The target was a type II toxin-antitoxin system RelE/ParE family toxin from Bacteroidota.

Target sequence: MKREVVITPLAFYEIENLFEFLVLKWNHKVKTKFSNKLNDIINLIADDPEMFPVSNKSRRIRKCVISKQSILFYKFNDKHIVILSLFDTRQDPNKINKIK

Starting nanobody, numbered sequentially rather than by an antibody scheme: QVQLVESGGGSVQAGGSLRLSCAASGSLSDFNIVGWFRQAPGKEREGVAALNTRDGDAYYANSVKGRFTVSLDNAKNTVYLQMNSLKPEDTALYYCAASRFSFGGRGYFSTYYYWGQGTQVTVSA

Every structure and outcome here reflects a computer prediction of the interface, and none was measured in a lab.

## Mutant 1: R100E

R100E, in the binder's CDR3 loop, made predicted binding much weaker. The arginine had formed a salt bridge with target E16 and rested against F19, though it also sat near the positively charged K31. With glutamate, the binder could not be placed reliably. Repulsion from target E16 may have contributed, and the starting design was kept.

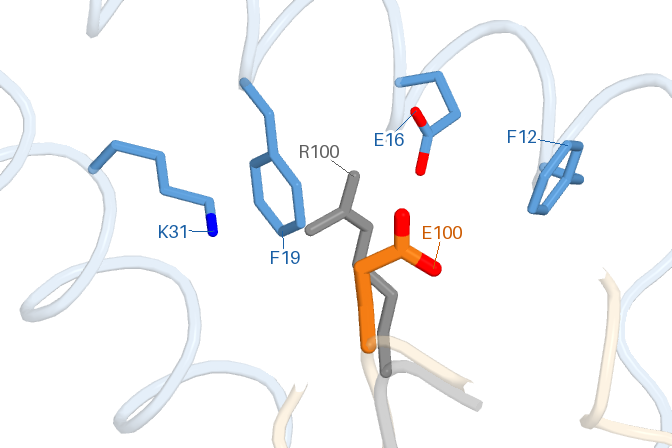
R100E beside target F12, E16, F19 and K31, with the old side chain in gray, the new one in orange and target residues in blue. Throughout, dashed lines are the polar contacts of just the one model drawn; some don't hold up in repeat predictions, and the text doesn't count them.

## Mutant 2: R100D, S102F, T111Y, Y113G

Together, the CDR3 mutations R100D, S102F, T111Y and Y113G left predicted binding about the same, and none was carried forward. In a shifted pose, binder D100 paired with target K31 but lay near the like-charged E16. Binder F102 kept the backbone hydrogen bonds to target N39 and N43.

Binder G113 lost the tyrosine's contacts, while Y111 took up similar ones with target I7 and F12. One tyrosine may have stood in for the other.

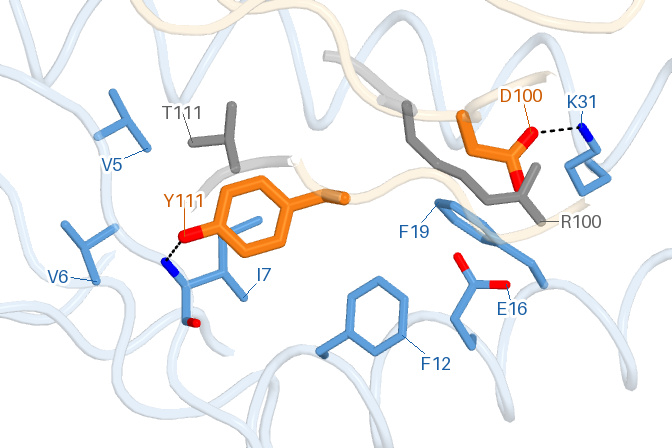
R100D and T111Y, with target residues including I7, F12, E16 and K31.

## Mutant 3: Y113L

The CDR3 mutation Y113L was predicted to weaken binding sharply. The tyrosine had lain against target I7, P9 and F12 and hydrogen-bonded to the I7 backbone, whereas the mutant had no dependable pose. Leucine offers neither a flat ring nor a hydroxyl, and here there was no tyrosine at binder position 111 that might compensate.

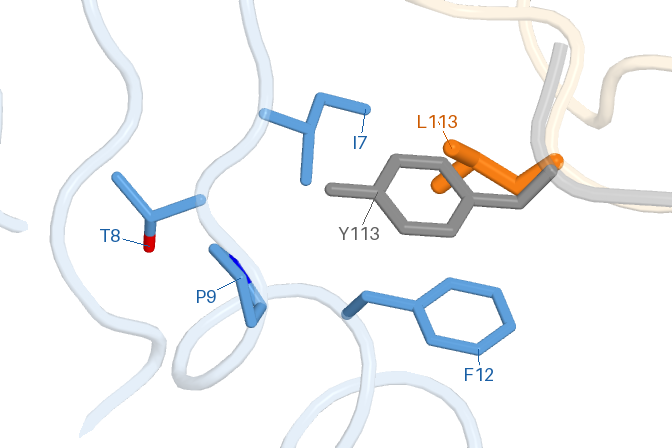
Y113L next to target I7, T8, P9 and F12.

## Mutant 4: R100F

With R100F, predicted binding was much stronger, making this the best design so far. The phenylalanine gave up the salt bridge to target E16 and settled against F12, E16 and F19 on the target helix. An uncharged ring probably suited this aromatic patch, and it also removed the positive charge next to target K31.

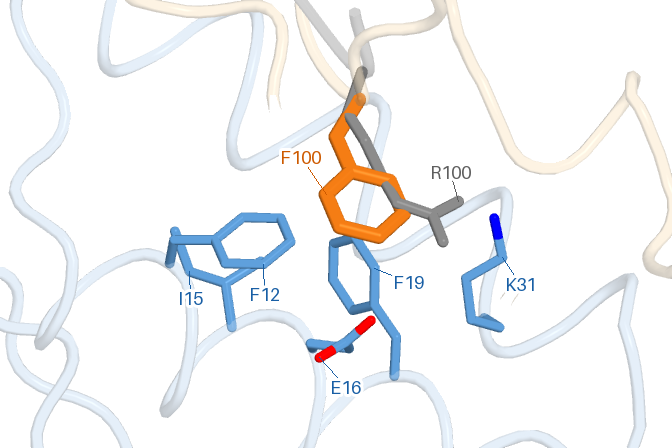
R100F among target F12, I15, E16, F19 and K31.

## Mutant 5: S29F, D30N, F100S, Y108E

Combining S29F and D30N in CDR1 with F100S and Y108E in CDR3 weakened predicted binding greatly. No trustworthy pose emerged. Binder S29 had made no lasting contact, but the other mutations removed the charge paired with target K31, the ring against target F12 and F19, and the ring against target E4 and V5. Any of these losses could have mattered.

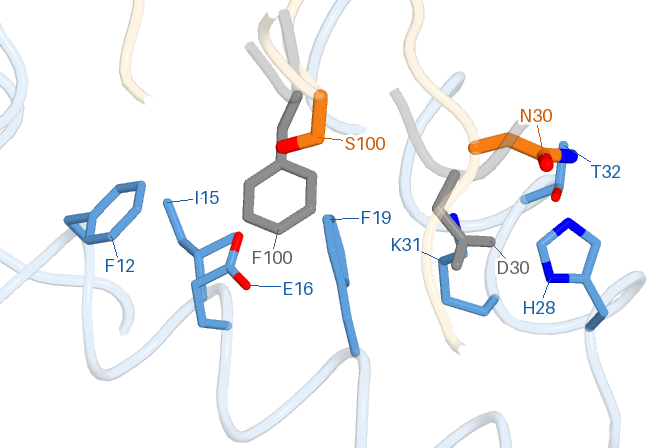
F100S and D30N, with target residues including F12, F19, H28 and K31.

## Mutant 6: F101Y, F103V, S110Y, T111P

The CDR3 set F101Y, F103V, S110Y and T111P gave far weaker predicted binding and left the binder's placement uncertain. Binder F101 had nestled among target I7, I15, L38, N39 and I42, a largely oily site where an added hydroxyl could be costly. Binder F103, S110 and T111 had all touched the target strand at V5. A smaller side chain or a rigid proline might have spoiled that fit, but no single cause was isolated.

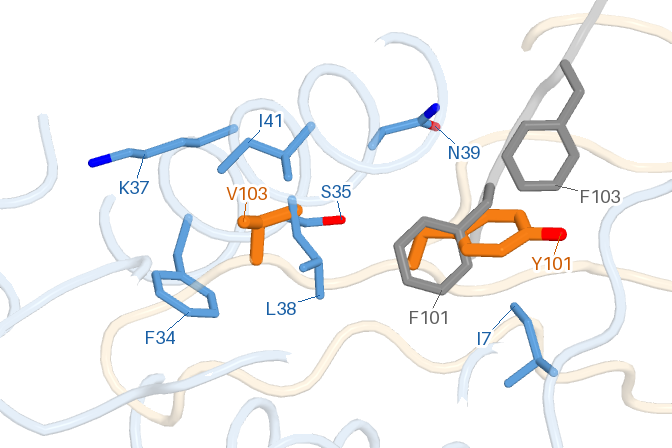
F101Y and F103V laid onto the earlier design's pose, with target residues including I7, L38 and N39.

## Mutant 7: S110R

S110R, in CDR3, was predicted to strengthen binding greatly, and it joined R100F in the best design so far. The serine had hydrogen-bonded to target E4 and the backbone of V5. Arginine formed a salt bridge with target E4, lay along V6 and hydrogen-bonded to H80, while its backbone bonded to that of I7. Its long stem and charged tip seemed well matched to a strand carrying both hydrophobic and acidic residues.

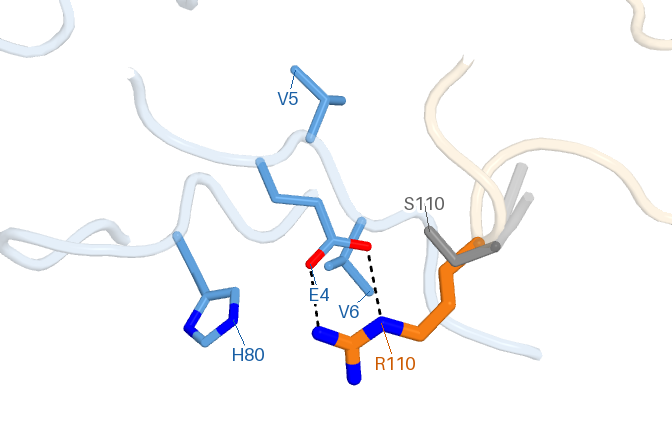
S110R alongside target E4, V5, V6 and H80.

## Mutant 8: N52R

Predicted binding was weaker after the CDR2 mutation N52R, which was dropped. Neither residue made a consistent contact with the target. The salt bridge between binder D30 and target K31 disappeared, but the contacts did not reveal why.

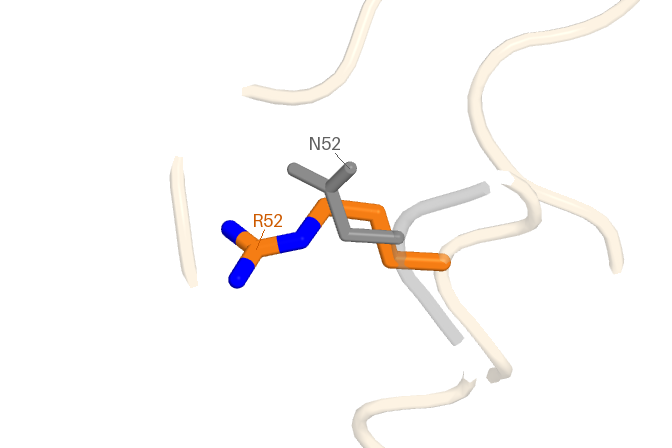
N52R, with no target residue near enough to draw.

## Mutant 9: I33A, D57S, S102F, G107N

I33A in CDR1, D57S in CDR2, and S102F and G107N in CDR3 together strengthened predicted binding, and all four entered the best design so far. Only position 102 touched the target steadily, through the same backbone hydrogen bonds to N39 and N43 as before.

Elsewhere, binder N32 moved its hydrogen bond from target N39 to S35 while leaning on N39, and binder F100 regained contact with target E16. Binder R110 lost its salt bridge to target E4 and its hydrogen bond to H80. The loops may have settled differently, though no single mutation could be credited.

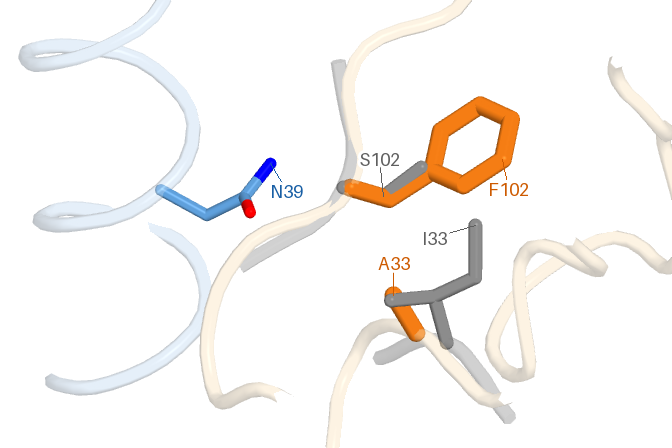
S102F and I33A, shown with target N39.

## Mutant 10: F103Y

Adding a hydroxyl in CDR3 through F103Y made predicted binding weaker. The phenylalanine had touched target V5, I42, N43 and A46. Tyrosine gained a hydrogen bond to target D47 but left V5 and I42, and binder D30 lost its salt bridge. The new polar contact apparently did not repay those losses.

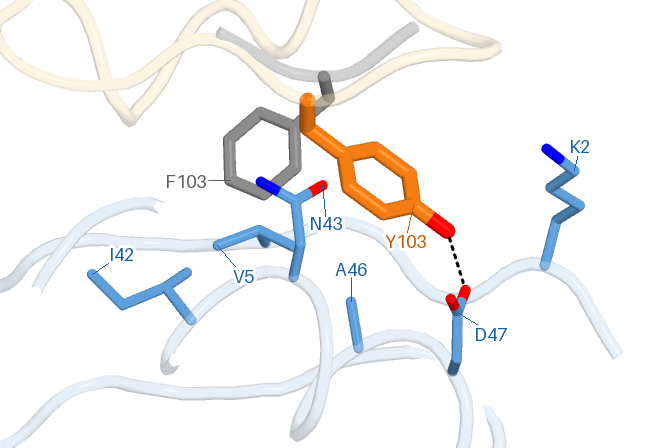
F103Y with target K2, V5, I42, N43, A46 and D47.

## Mutant 11: F100Y

F100Y made little difference to predicted binding, so phenylalanine stayed. Both rings sat against target F12, I15, E16 and F19, and tyrosine added a hydrogen bond to E16, while binder F103 lost touch with target V5. The ring probably mattered most, since a new hydrogen bond often just replaces one made with water.

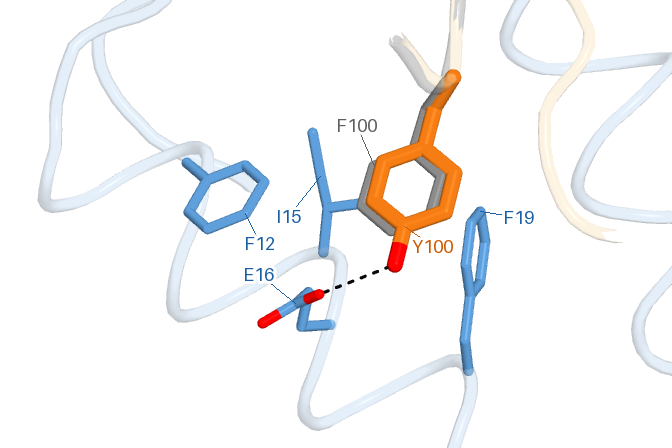
F100Y beside target F12, I15, E16 and F19.

## Mutant 12: R110G

Removing a side chain with R110G left predicted binding much weaker. The arginine had rested on target E4 and V6 and shared a backbone hydrogen bond with I7. Glycine held none of these contacts, and binder N32 also lost its hold on target S35 and N39. Because the arginine's salt bridge was already gone, lost packing and a floppier backbone were plausible causes.

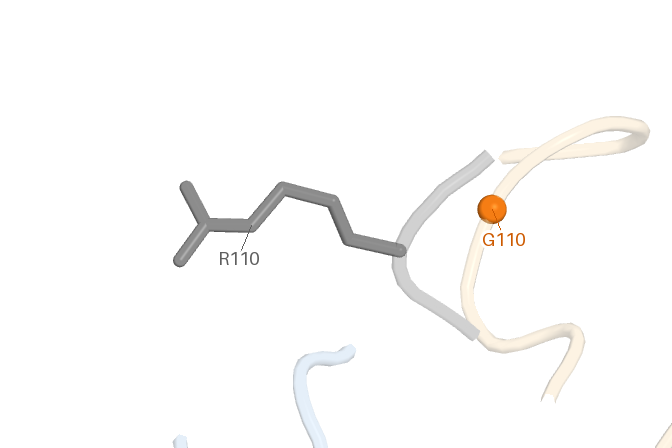
R110G with the old binder laid onto the new pose and no target residue close enough to show.

## Mutant 13: G105T

Predicted binding was essentially unchanged by G105T in CDR3, and the mutation was not kept. Glycine and threonine both only grazed target K2, so the larger residue seemed to have little to grip. Binder F103 lost contact with target V5 and A46 without an evident cost.

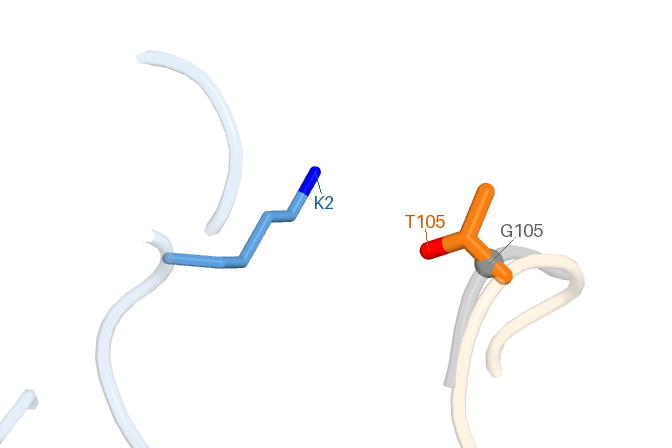
G105T near target K2.

## Mutant 14: N32D, R106L, Y108V, T111L

N32D in CDR1, together with R106L, Y108V and T111L in CDR3, was predicted to weaken binding severely. Binder D32 merely brushed target S35 and N39, and binder L106 lost an already faint contact with target K2 and R3. Binder positions 108 and 111 both let go of target V5, and salt bridges from binder D30 and R54 to target K31 and D40 vanished. The damage could not be pinned on any one mutation.

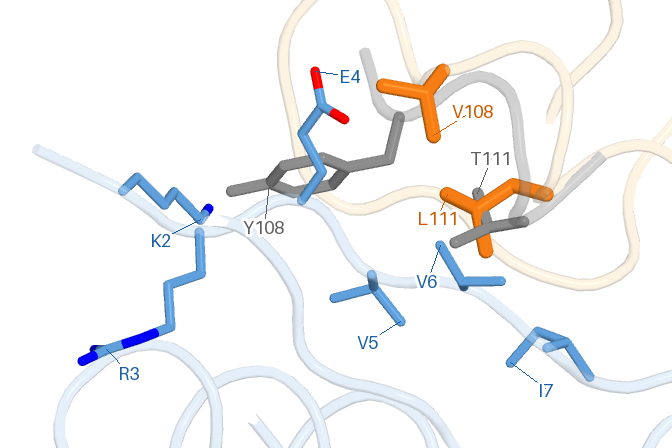
Y108V and T111L along target residues K2 to I7.

## Mutant 15: N52R, Y108D, R110G, Y113G

The mutant carrying N52R, Y108D, R110G and Y113G had weaker predicted binding. Binder R52 made no stable contact, while the CDR3 mutations shed most of their positions' packing against target E4 to I7, P9 and F12. New hydrogen bonds joined binder N107 to the backbone of target R3 and V5, and the binder G110 backbone to target E4. These might explain why the setback was smaller than with R110G alone.

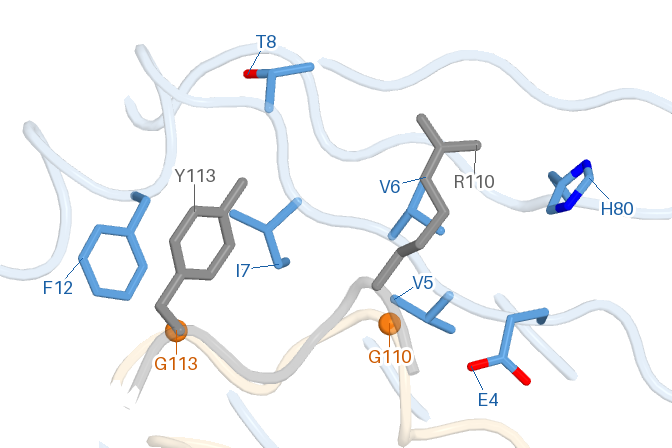
R110G and Y113G, with target residues including E4, V6, I7 and F12.

## Mutant 16: F103W

Enlarging a CDR3 ring with F103W weakened predicted binding. Tryptophan still reached target V5, I42 and N43, but no longer A46. Binder D30 and R54 lost their salt bridges, although binder R110 regained its own with target E4. The bulkier ring may have nudged the other loops out of position.

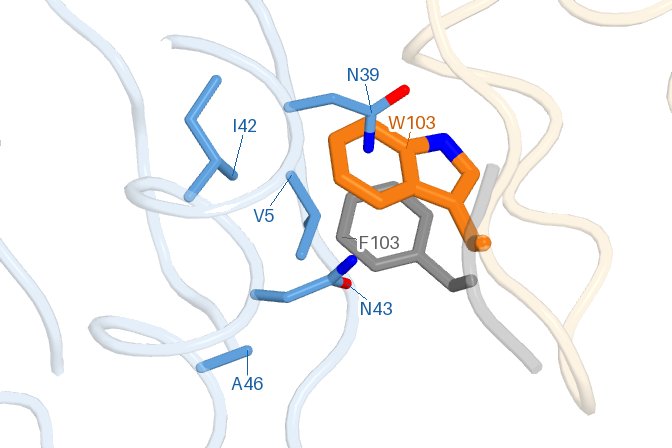
F103W among target V5, N39, I42, N43 and A46.

## Mutant 17: Y108R

With Y108R in CDR3, predicted binding stayed about level, and the tyrosine was retained. Arginine gave up contact with target V5 but added a salt bridge to E4, perhaps an even trade. Binder D30 lost its salt bridge here too, so that loss did not always signal weaker predicted binding.

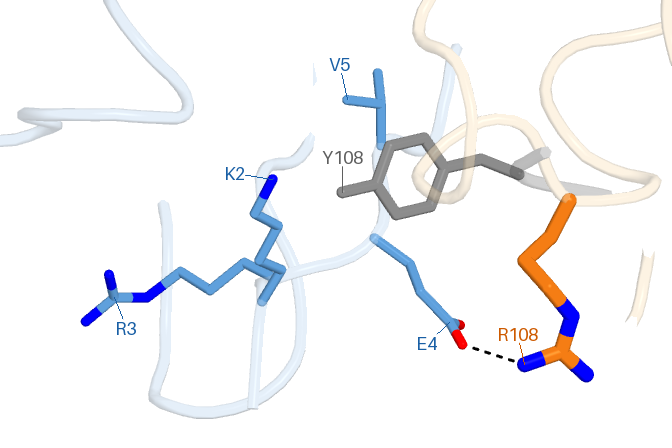
Y108R beside target K2, R3, E4 and V5.

## The overall best design

Mutant 9 was the best overall, carrying I33A, D57S, R100F, S102F, G107N and S110R. Its interface was modelled with confidence, and its predicted binding was much stronger than that of the starting nanobody.

Final sequence: QVQLVESGGGSVQAGGSLRLSCAASGSLSDFNAVGWFRQAPGKEREGVAALNTRDGSAYYANSVKGRFTVSLDNAKNTVYLQMNSLKPEDTALYYCAASFFFFGGRNYFRTYYYWGQGTQVTVSA

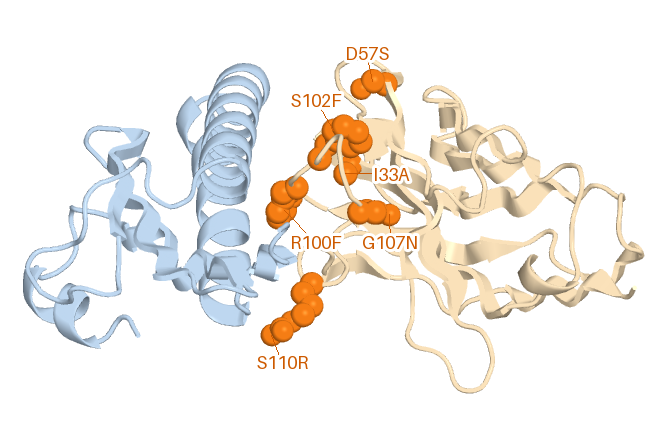
The final complex, with the target in pale blue, the binder in pale orange and side chains that differ from the start as orange spheres.

## What this target wants from a binder

The predictions favored a CDR3 that set aromatic rings against the target's hydrophobic surfaces. At binder position 100, phenylalanine or tyrosine suited the patch around target F12 and F19. At binder position 103, phenylalanine did better than tyrosine or tryptophan. Binder F101 filled the site around target I15, L38 and I42, although it was never mutated alone.

Along the target strand from E4 to I7, the predictions favored packing combined with hydrogen bonds to the backbone, supplied by arginine at binder position 110 and tyrosine at 113. Binder position 108 accepted tyrosine or arginine. Binder D30, N32 and R54 added polar contacts, though none was mutated on its own.

The single mutations most clearly worth avoiding were glutamate at binder position 100, glycine at 110 and leucine at 113, with arginine at 52 a lesser liability. An extra hydrogen bond or salt bridge did not reliably strengthen predicted binding, especially when it came at the expense of hydrophobic contact.